User: The target is the cell shape determination protein CcmA, from Pseudomonadota.

Target sequence: MESHGGKIEGPFAVDRDLTIHGMVAGQATVRSGCRLVLRGTVTSDLVIEPGAYAAVHGMVNGTVINQGGHVEIHGMVGAVVDTAPSSRTVIAHGAVITRRT

Starting antibody Fv: VH: EVQLQESGPSLVKPSQTLSLTCSVTGDSITLNRWSWIRKFPGNKLEYMGYINFEGNTRYHPSLKSRISITRDTSKNQYYLQLNSVTTEDTATYYCASNSNYVWGAGTTVTVSS VL: DIVLTQSPATLSVTPGDSVSLSCRASQSVGNHLHWYQQKSHESPRLLIKYAAVRGSGIPSRFSGSGSGTDFTLSINSVETEDFGMYFCQQQGRYTTTFGGGTKLEIK

Co-folded model of the target and the binder:
């Protein structure tokens, strides 16, 4: 799986399987059929398209918006919203949701 | 909580350069993308351009010959310069953060003799 | 550029009415469409991001729906503080554009 350790300008599309150790400065979107492992930070929202996968071990300062994919939250996120019946979001033991919306 | 505040002159003469400052608190301008947007009389909005976290800029094609967006990271401020203004540049000017979905309060600039 | 067409241009209602505002894109923007409210002499306020997700602190009477090219902002039981301008914004892969706005006014 490809790995990226630097800063990435958002809005940023994850259009292939990717591990991010660095930072997305803005929003990120995981395209259908793609897998993200986030060990670094997304400073705004993380959007998961239908048929996409994300594992959040690092931080999402904004909202994790699951539009019909599979999301596992292990780290720290601001909020979580599922927008489709097919959204599958798993909040692991020890995950932190920091905002009361 | 990110806050943005525009400052600059409210009146500029035709052919002069319009210069505005955006002061940012609650976030570093070395993170994210920072924008200028204007609203004309009649409520039409135009996205003018942005400066990104690397200091690189992108401008609306219709403004590219006249616009400059710069920043001062030590002051946490970014700037708009619009050269050779005409009365058609009369508008309310906003700075904005797309990453935080936050706009400044806006500053109205009239271009008039 | 992606053109966003909002309708109606003006919507006159009585507090308590429920309303829908339309934003139509000239080509698909997926779900990358946001709604803002702007009252006179105020900064724009995020209502809805990504077509359907309410911004922080936004009352539940506001909701958004749609994808691709056709988007709707709904306000259940309009309150007096809701009168003002509403505009959509696309934040797609390319140049950001805005709709022309809908004015919500008291009948």
């Amino acid at each position: 799986m490809e790995s990226h350790g630097g800063k990435i300008e958002g809005p940023f599309a994850v259009d292939r399987d990717l591990t991010i150790h660095g930072m997305v400065a803005g929003q990120a979107t995981v395209r259908s059929g793609c897998r993200l492992v986030l060990r670094g930070t997304v400073t705004s929202d993380l959007v998961i398209e239908p048929g996409a996968y994300a594992a959040v071990h690092g931080m999402v300062n904004g909202t994790v918006i699951n539009q019909g994919g599979h999301v596992e939250i292990h780290g720290m996120v601001g909020a979580v919203v599922d927008t489709a019946p097919s959204s599958r979001t798993v909040i692991a033991h020890g995950a932190v949701i920091t905002r009361r919306t | 909580e990110v806050q943005l505040q525009e400052s600059g002159p409210s009146l500029v003469k035709p052919s002069q350069t319009l210069s505005l400052t955006c002061s940012v608190t609650g976030d570093s301008i070395t993170l994210n993308r920072w924008s200028w947007i204007r609203k004309f009389p009649g409520n039409k909005l135009e996205y003018m351009g942005y400066i990104n976290f690397e200091g690189n800029t992108r401008y609306h094609p219709s403004l590219k010959s006249r616009i400059s967006i710069t920043r001062d990271t030590s002051k946490n401020q970014y700037y708009l310069q619009l050269n050779s203004v005409t009365t058609e540049d009369t508008a309310t000017y906003y700075c904005a953060s797309n990453s935080n979905y936050v706009w400044g309060a806006g500053t109205t600039v009239t271009v008039s003799s | 550029d992606i053109v966003l067409t909002q309708s109606p241009a003006t919507l006159s209602v009585t507090p308590g009415d429920s309303v829908s505002l339309s934003c139509r894109a000239s080509q698909s923007v997926g779900n990358h469409l946001h709604w803002y409210q702007q009252k006179s002499h105020e900064s724009p306020r995020l209502l809805i991001k990504y077509a359907a997700v309410r911004g922080s602190g936004i009352p539940s009477r506001f909701s958004g729906s749609g994808s691709g090219t056709d988007f709707t902002l709904s306000i259940n039981s309009v309150e007096t503080e809701d009168f003002g301008m509403y505009f959509c914004q696309q934040q797609g892969r390319y140049t950001t554009t805005f709709g022309g706005g809908t004015k919500l006014e008291i009948k």

Model: Every structure and effect on binding here comes from a prediction model, not from laboratory measurement.

User: The first candidate is L:Y50M (H: and L: mark the antibody's sequentially numbered chains; target residues have no prefix). L:Tyr50, in CDR-L2, packs against Asp45, Val47 and Ile65. Which direction does predicted affinity move?

Model: Sharply downward, so the starting design remains the parent. Methionine still reaches Val47 and Ile65 but loses Asp45, and the hydrogen bonds from H:Asn98 and H:Tyr101 to Gln27 disappear. A flexible chain probably braces this surface less well than a flat ring.

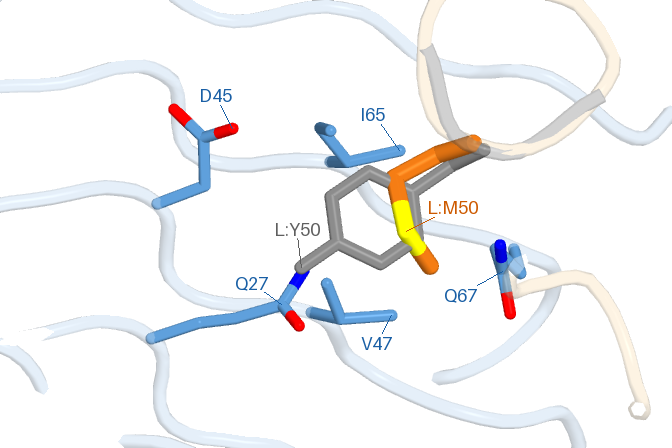
L:Y50M near Asp45, Val47 and Ile65, with the old side chain gray, the new one orange and target residues blue. Dashes in these pictures mark polar contacts in a single prediction; the description keeps to bonds found in a majority of the models.

User: L:Ala52, in the same loop, has no steady target contact. True or false: L:A52V would boost predicted affinity.

Model: True, it goes up, and this becomes the parent. Valine packs against Thr83, its extra methyl groups apparently bridging a gap that alanine cannot.

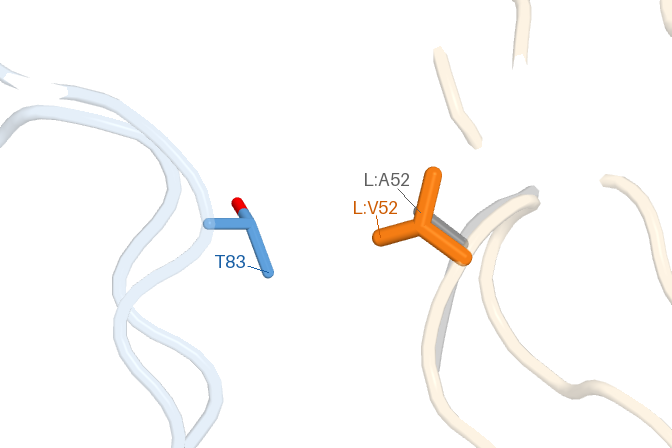
L:A52V beside Thr83.

User: In this parent, H:Tyr101 of CDR-H3 hydrogen-bonds to Asp45. Does H:Y101V leave predicted binding unchanged?

Model: No, it falls steeply, and the model cannot place the antibody reliably. Valine has neither tyrosine's reach nor a hydroxyl for the carboxylate, which may explain the loss.

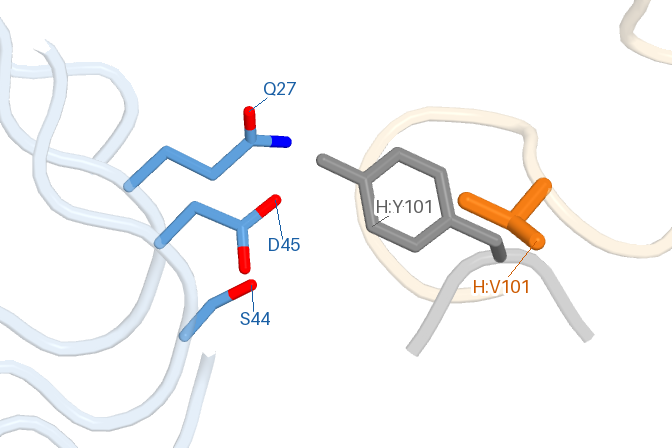
H:Y101V with Gln27, Ser44 and Asp45.

User: Next, H:Y101Q comes with L:N31G. The tyrosine bonds to Asp45, while L:Asn31 in CDR-L1 rests against Gln67. Which way does modelled affinity go?

Model: Far down. Glutamine finds no steady partner, and glycine only grazes Gln67. H:Asn32 also loses its hydrogen bonds to Thr43 and the Gly26 backbone, and L:Lys49 stops packing against Asp45. Glutamine may be too short to stand in for tyrosine, though either replacement could contribute.

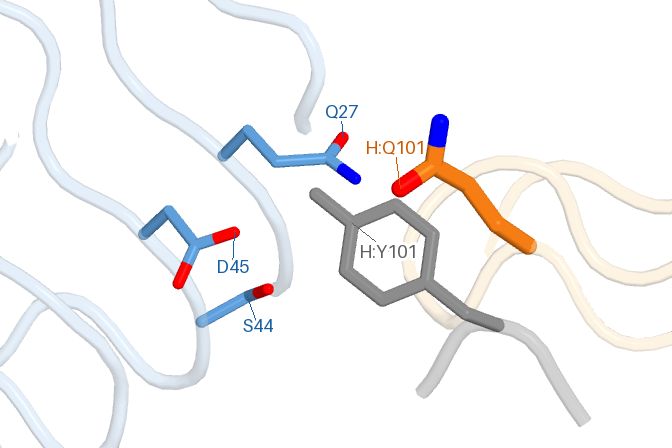
H:Y101Q with Gln27, Ser44 and Asp45.

User: H:Asn32 in CDR-H1 makes those bonds to Gly26 and Thr43, while H:Ser99 in CDR-H3 brushes Gln27 and Ser44. True or false: H:N32V with H:S99N would raise predicted affinity.

Model: False; it drops heavily. The new asparagine packs against Gln27, but valine merely skims Ala25 and Thr43. Losing the hydrogen-bonding amide at H:32 is a plausible cause, although the pair cannot be separated.

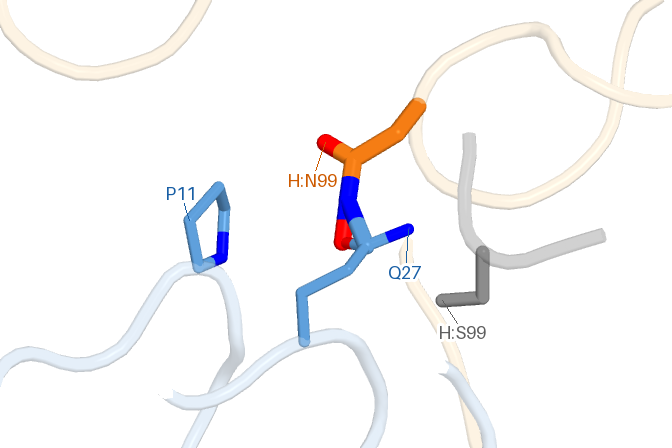
H:S99N near Pro11 and Gln27, with the parent laid onto the candidate's pose.

User: H:Y101F keeps the ring but removes the hydroxyl that bonds to Asp45. Is predicted binding unchanged?

Model: No, it is much weaker, with no dependable pose. Since only the hydroxyl differs, its hydrogen bonding looks central to this position.

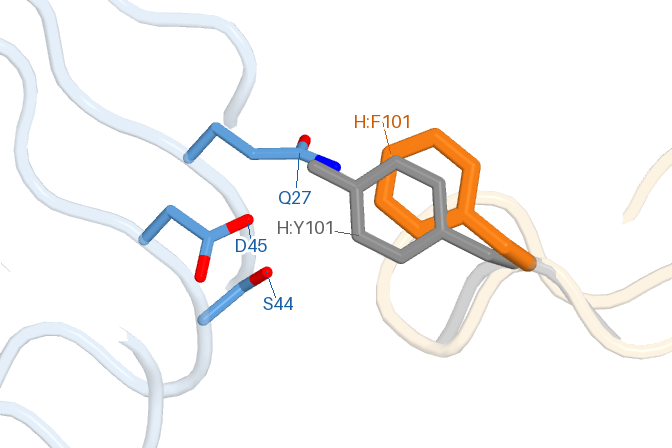
H:Y101F laid onto the parent's pose, near Gln27, Ser44 and Asp45.

User: H:Phe53 in CDR-H2 lies against Lys7, Ile8, Glu9 and Ala25. Where does computed affinity move with H:F53I?

Model: Nowhere much, so the parent stays. Isoleucine keeps the packing with Glu9 and Ala25 and gains a backbone hydrogen bond to Glu9. It gives up Lys7 and Ile8, and H:Asn32 loses both its bonds. Gains and losses may roughly cancel.

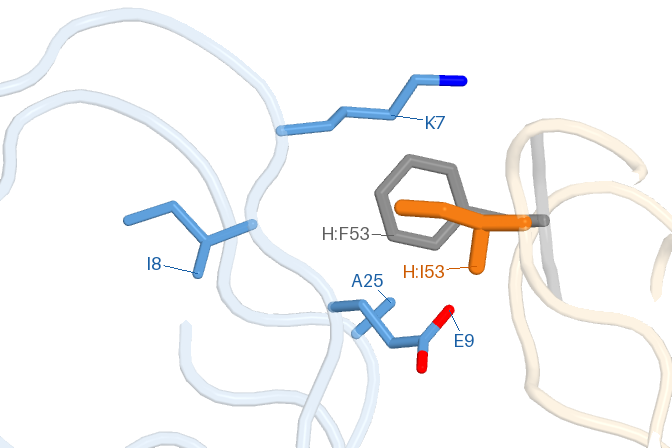
H:F53I with Lys7, Ile8, Glu9 and Ala25.

User: H:Arg33 in CDR-H1 forms a salt bridge with Glu9, and H:Tyr101 bonds to Asp45. True or false: H:R33D with H:Y101L would improve predicted affinity.

Model: False; it plunges, and the pose becomes uncertain. Aspartate would set a negative charge near Glu9, and leucine cannot bond to Asp45. Both look unfavorable, but losing the tyrosine could be enough by itself.

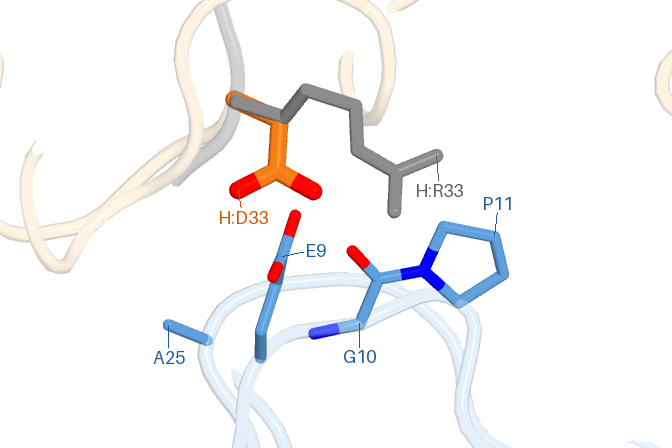
H:R33D laid onto the parent's pose, near Glu9, Gly10, Pro11 and Ala25.

User: H:Tyr50 in CDR-H2 has only a glancing contact with Glu9. Does H:Y50W leave modelled binding unchanged?

Model: No, it goes down. Tryptophan touches Glu9 just as lightly, so the contacts do not explain the decline.

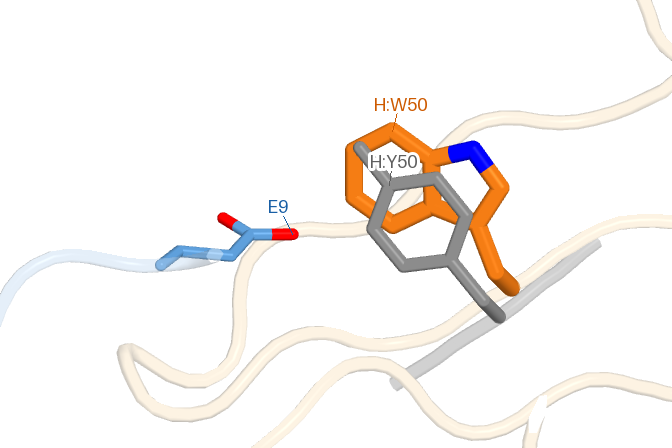
H:Y50W beside Glu9.

User: H:F53W enlarges the ring that covers Lys7, Ile8, Glu9 and Ala25. Which direction does predicted affinity take?

Model: Downward. Tryptophan covers the same residues, H:Asn32 gains packing with Ala25, and L:Arg93 is no longer close to the like-charged target Arg31. None of that accounts for a loss. With isoleucine tolerated, the extra bulk may simply fit less well.

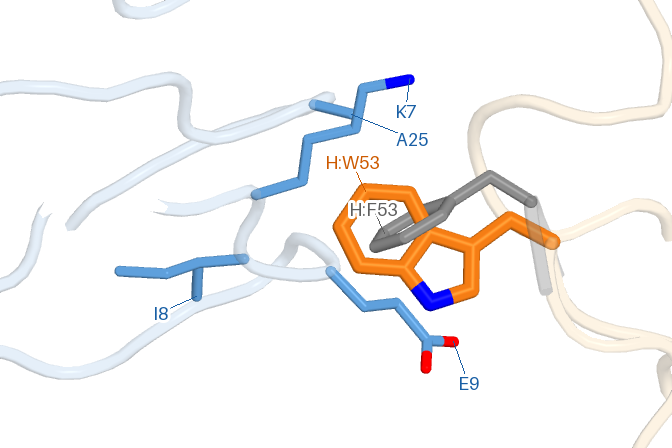
H:F53W with Lys7, Ile8, Glu9 and Ala25.

User: H:Y101G removes the whole side chain that bonds to Asp45. True or false: predicted affinity rises.

Model: False; it falls a long way, and no convincing pose emerges. Glycine offers Asp45 no side chain and may also loosen the loop.

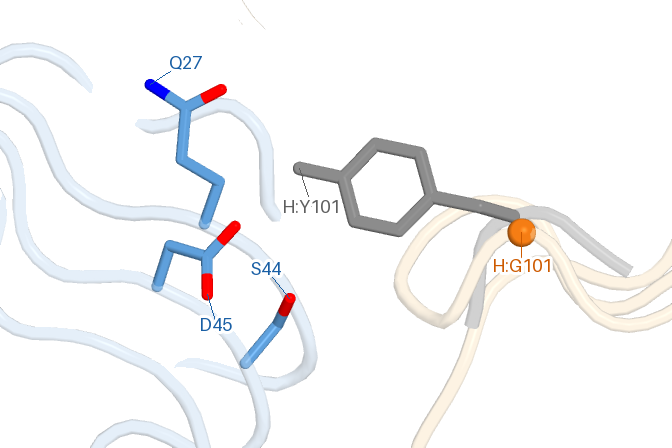
H:Y101G with Gln27, Ser44 and Asp45.

User: H:Tyr50 grazes Glu9, while L:Tyr50 packs against Asp45, Val47 and Ile65. Does H:Y50T with L:Y50P leave computed binding unchanged?

Model: No, it drops sharply, and the antibody's placement is unreliable. Proline removes a broad packing surface and could distort CDR-L2, though the threonine's share is unknown.

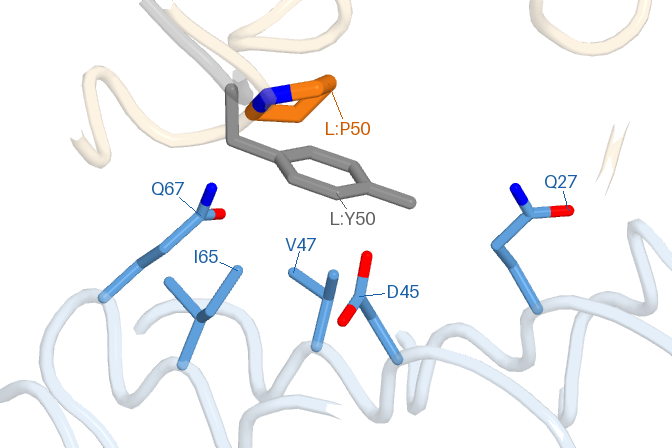
L:Y50P laid onto the parent's pose, near Asp45, Val47 and Ile65.

User: Now H:Y101F is paired with L:R93P. The tyrosine bonds to Asp45, and L:Arg93 in CDR-L3 sits near the target's positive Arg31. Which way does predicted affinity move?

Model: Steeply downward, without a trustworthy pose. Any relief of charge repulsion fails to rescue H:Y101F, which does similar damage alone, so this says little about the proline.

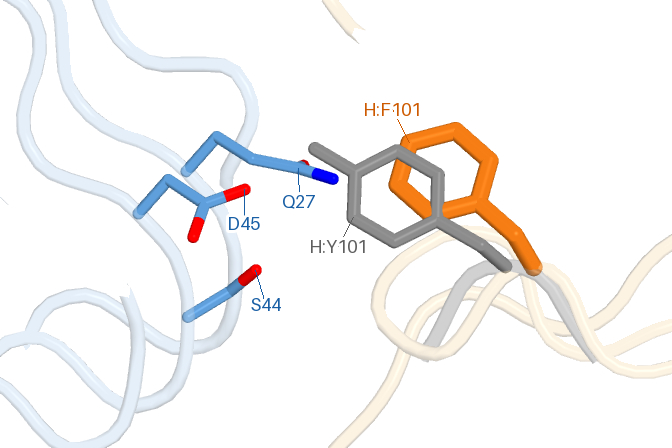
H:Y101F laid onto the parent's pose, with Gln27, Ser44 and Asp45.

User: L:Y50L puts leucine where the ring meets Asp45, Val47 and Ile65. True or false: this boosts modelled affinity.

Model: False; it is far lower, and the model settles on no clear pose. Together with methionine, leucine suggests that hydrophobicity is not enough and that this patch needs tyrosine's shape or polar tip.

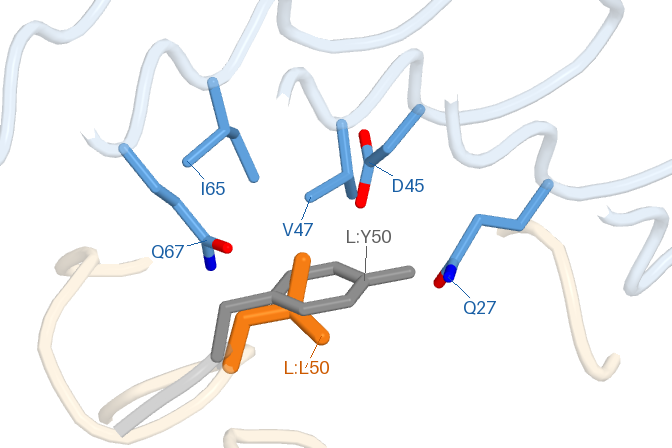
L:Y50L near Asp45, Val47 and Ile65.

User: H:Asn100 in CDR-H3 has no steady target contact, and L:Asn31 packs against Gln67. Does H:N100R with L:N31H leave predicted binding unchanged?

Model: No, it goes up, and both replacements enter the parent. Arginine lightly touches Thr43, histidine keeps the Gln67 contact, and L:Arg93 is no longer near Arg31. Longer reach, a ring against Gln67 or less repulsion might help, but neither replacement can be credited alone.

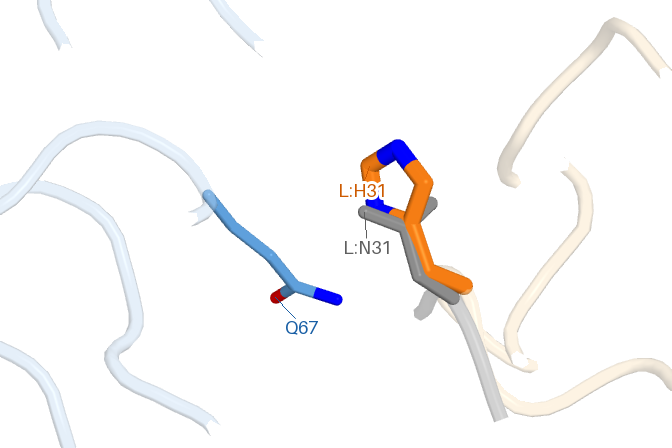
L:N31H beside Gln67.

User: L:Ala51 in CDR-L2 makes no lasting contact with the target. Where does predicted affinity go with L:A51R?

Model: It stays about level, and the parent is kept. Arginine finds no steady partner either, so its length and charge seem to go unused.

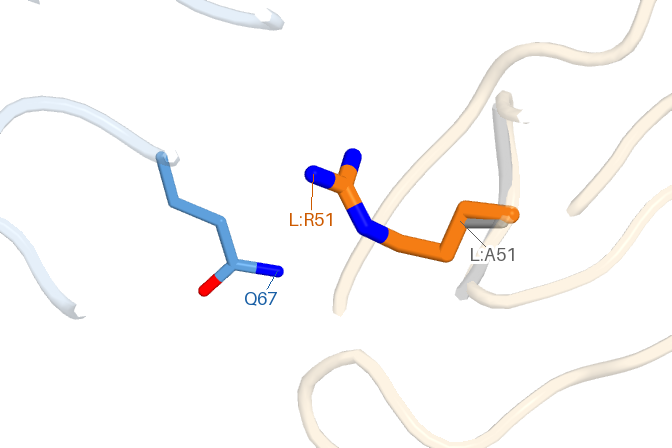
L:A51R with Gln67.

User: L:Gly55, further along that loop, also lacks a steady contact. True or false: L:G55A would increase computed affinity.

Model: False; it holds roughly level, and the replacement is not kept. Alanine stays clear of the target. L:Arg93 returns to the vicinity of Arg31, apparently at little cost.

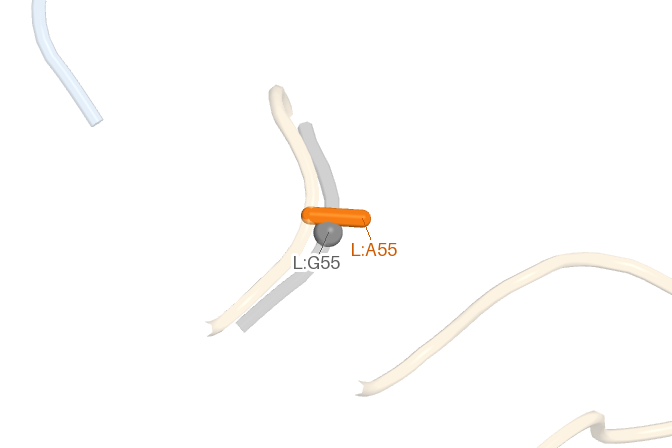
L:G55A, with no target residue close enough to draw.

User: H:Asn98 in CDR-H3 hydrogen-bonds to Gln27 through its backbone. Does H:N98D leave predicted binding unchanged?

Model: No, it improves, and this becomes the parent. Aspartate keeps the same backbone bond, so the contacts do not explain the gain. The carboxylate might steady the loop from within, but that is conjecture.

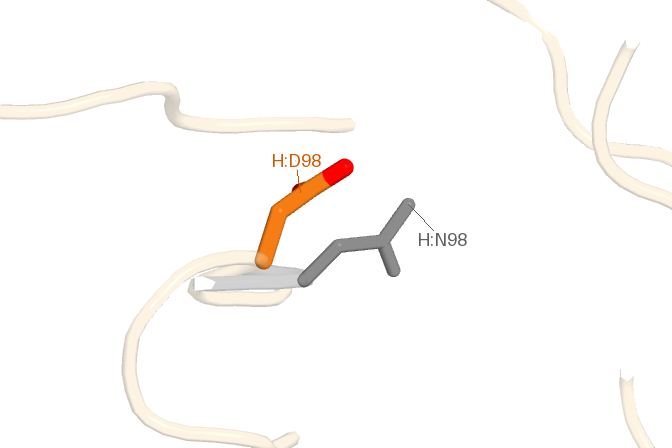
H:N98D, with no target residue close enough to draw.

User: Which design is best overall, and what does this target want from a binder?

Model: The best carries L:A52V, H:N100R, L:N31H and H:N98D. It is predicted to bind far better than the starting design, with a confidently modelled interface.

Final sequence: VH: EVQLQESGPSLVKPSQTLSLTCSVTGDSITLNRWSWIRKFPGNKLEYMGYINFEGNTRYHPSLKSRISITRDTSKNQYYLQLNSVTTEDTATYYCASDSRYVWGAGTTVTVSS VL: DIVLTQSPATLSVTPGDSVSLSCRASQSVGHHLHWYQQKSHESPRLLIKYAVVRGSGIPSRFSGSGSGTDFTLSINSVETEDFGMYFCQQQGRYTTTFGGGTKLEIK

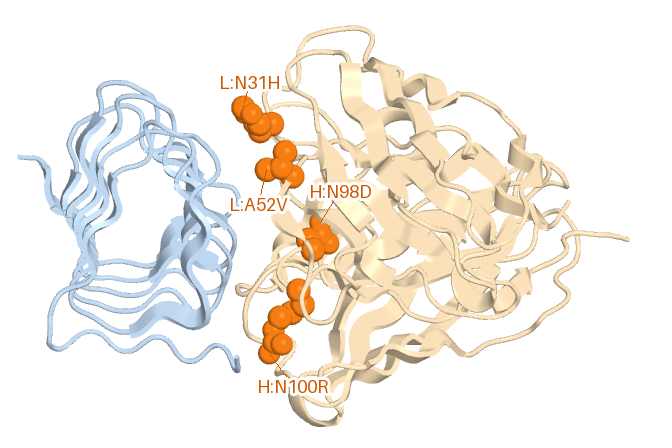
The whole final complex, with the target pale blue, the binder pale orange and side chains that differ from the start as orange spheres.

The predictions favor two tyrosines around Asp45. H:Tyr101 hydrogen-bonds to it and, in the final design, to Gln27, while L:Tyr50 packs across Asp45, Val47 and Ile65. Framework residue L:Lys49 adds a salt bridge to Asp45 and a hydrogen bond to Thr63. Nearby, small branched side chains suit the surface, with L:Val52 on Thr83 and L:Val53 on Ile65 and Val81.

Around Glu9, the models favor keeping the positive H:Arg33, the hydrogen-bonding H:Asn52 and a medium-sized hydrophobic residue at H:53, either phenylalanine or isoleucine. H:Asn32 supplies an amide for Gly26 and Thr43, and the backbones of H:Asp98 and H:Ser99 bond to Gln27 and Ser44. H:Arg100 and L:His31 are supported only as a pair.

The predicted gains come from positions with few or no side-chain contacts, while the established anchors stay intact. The models argue against removing the hydroxyl of H:Tyr101, trading L:Tyr50 for an aliphatic side chain, or enlarging H:Tyr50 or H:Phe53 to tryptophan.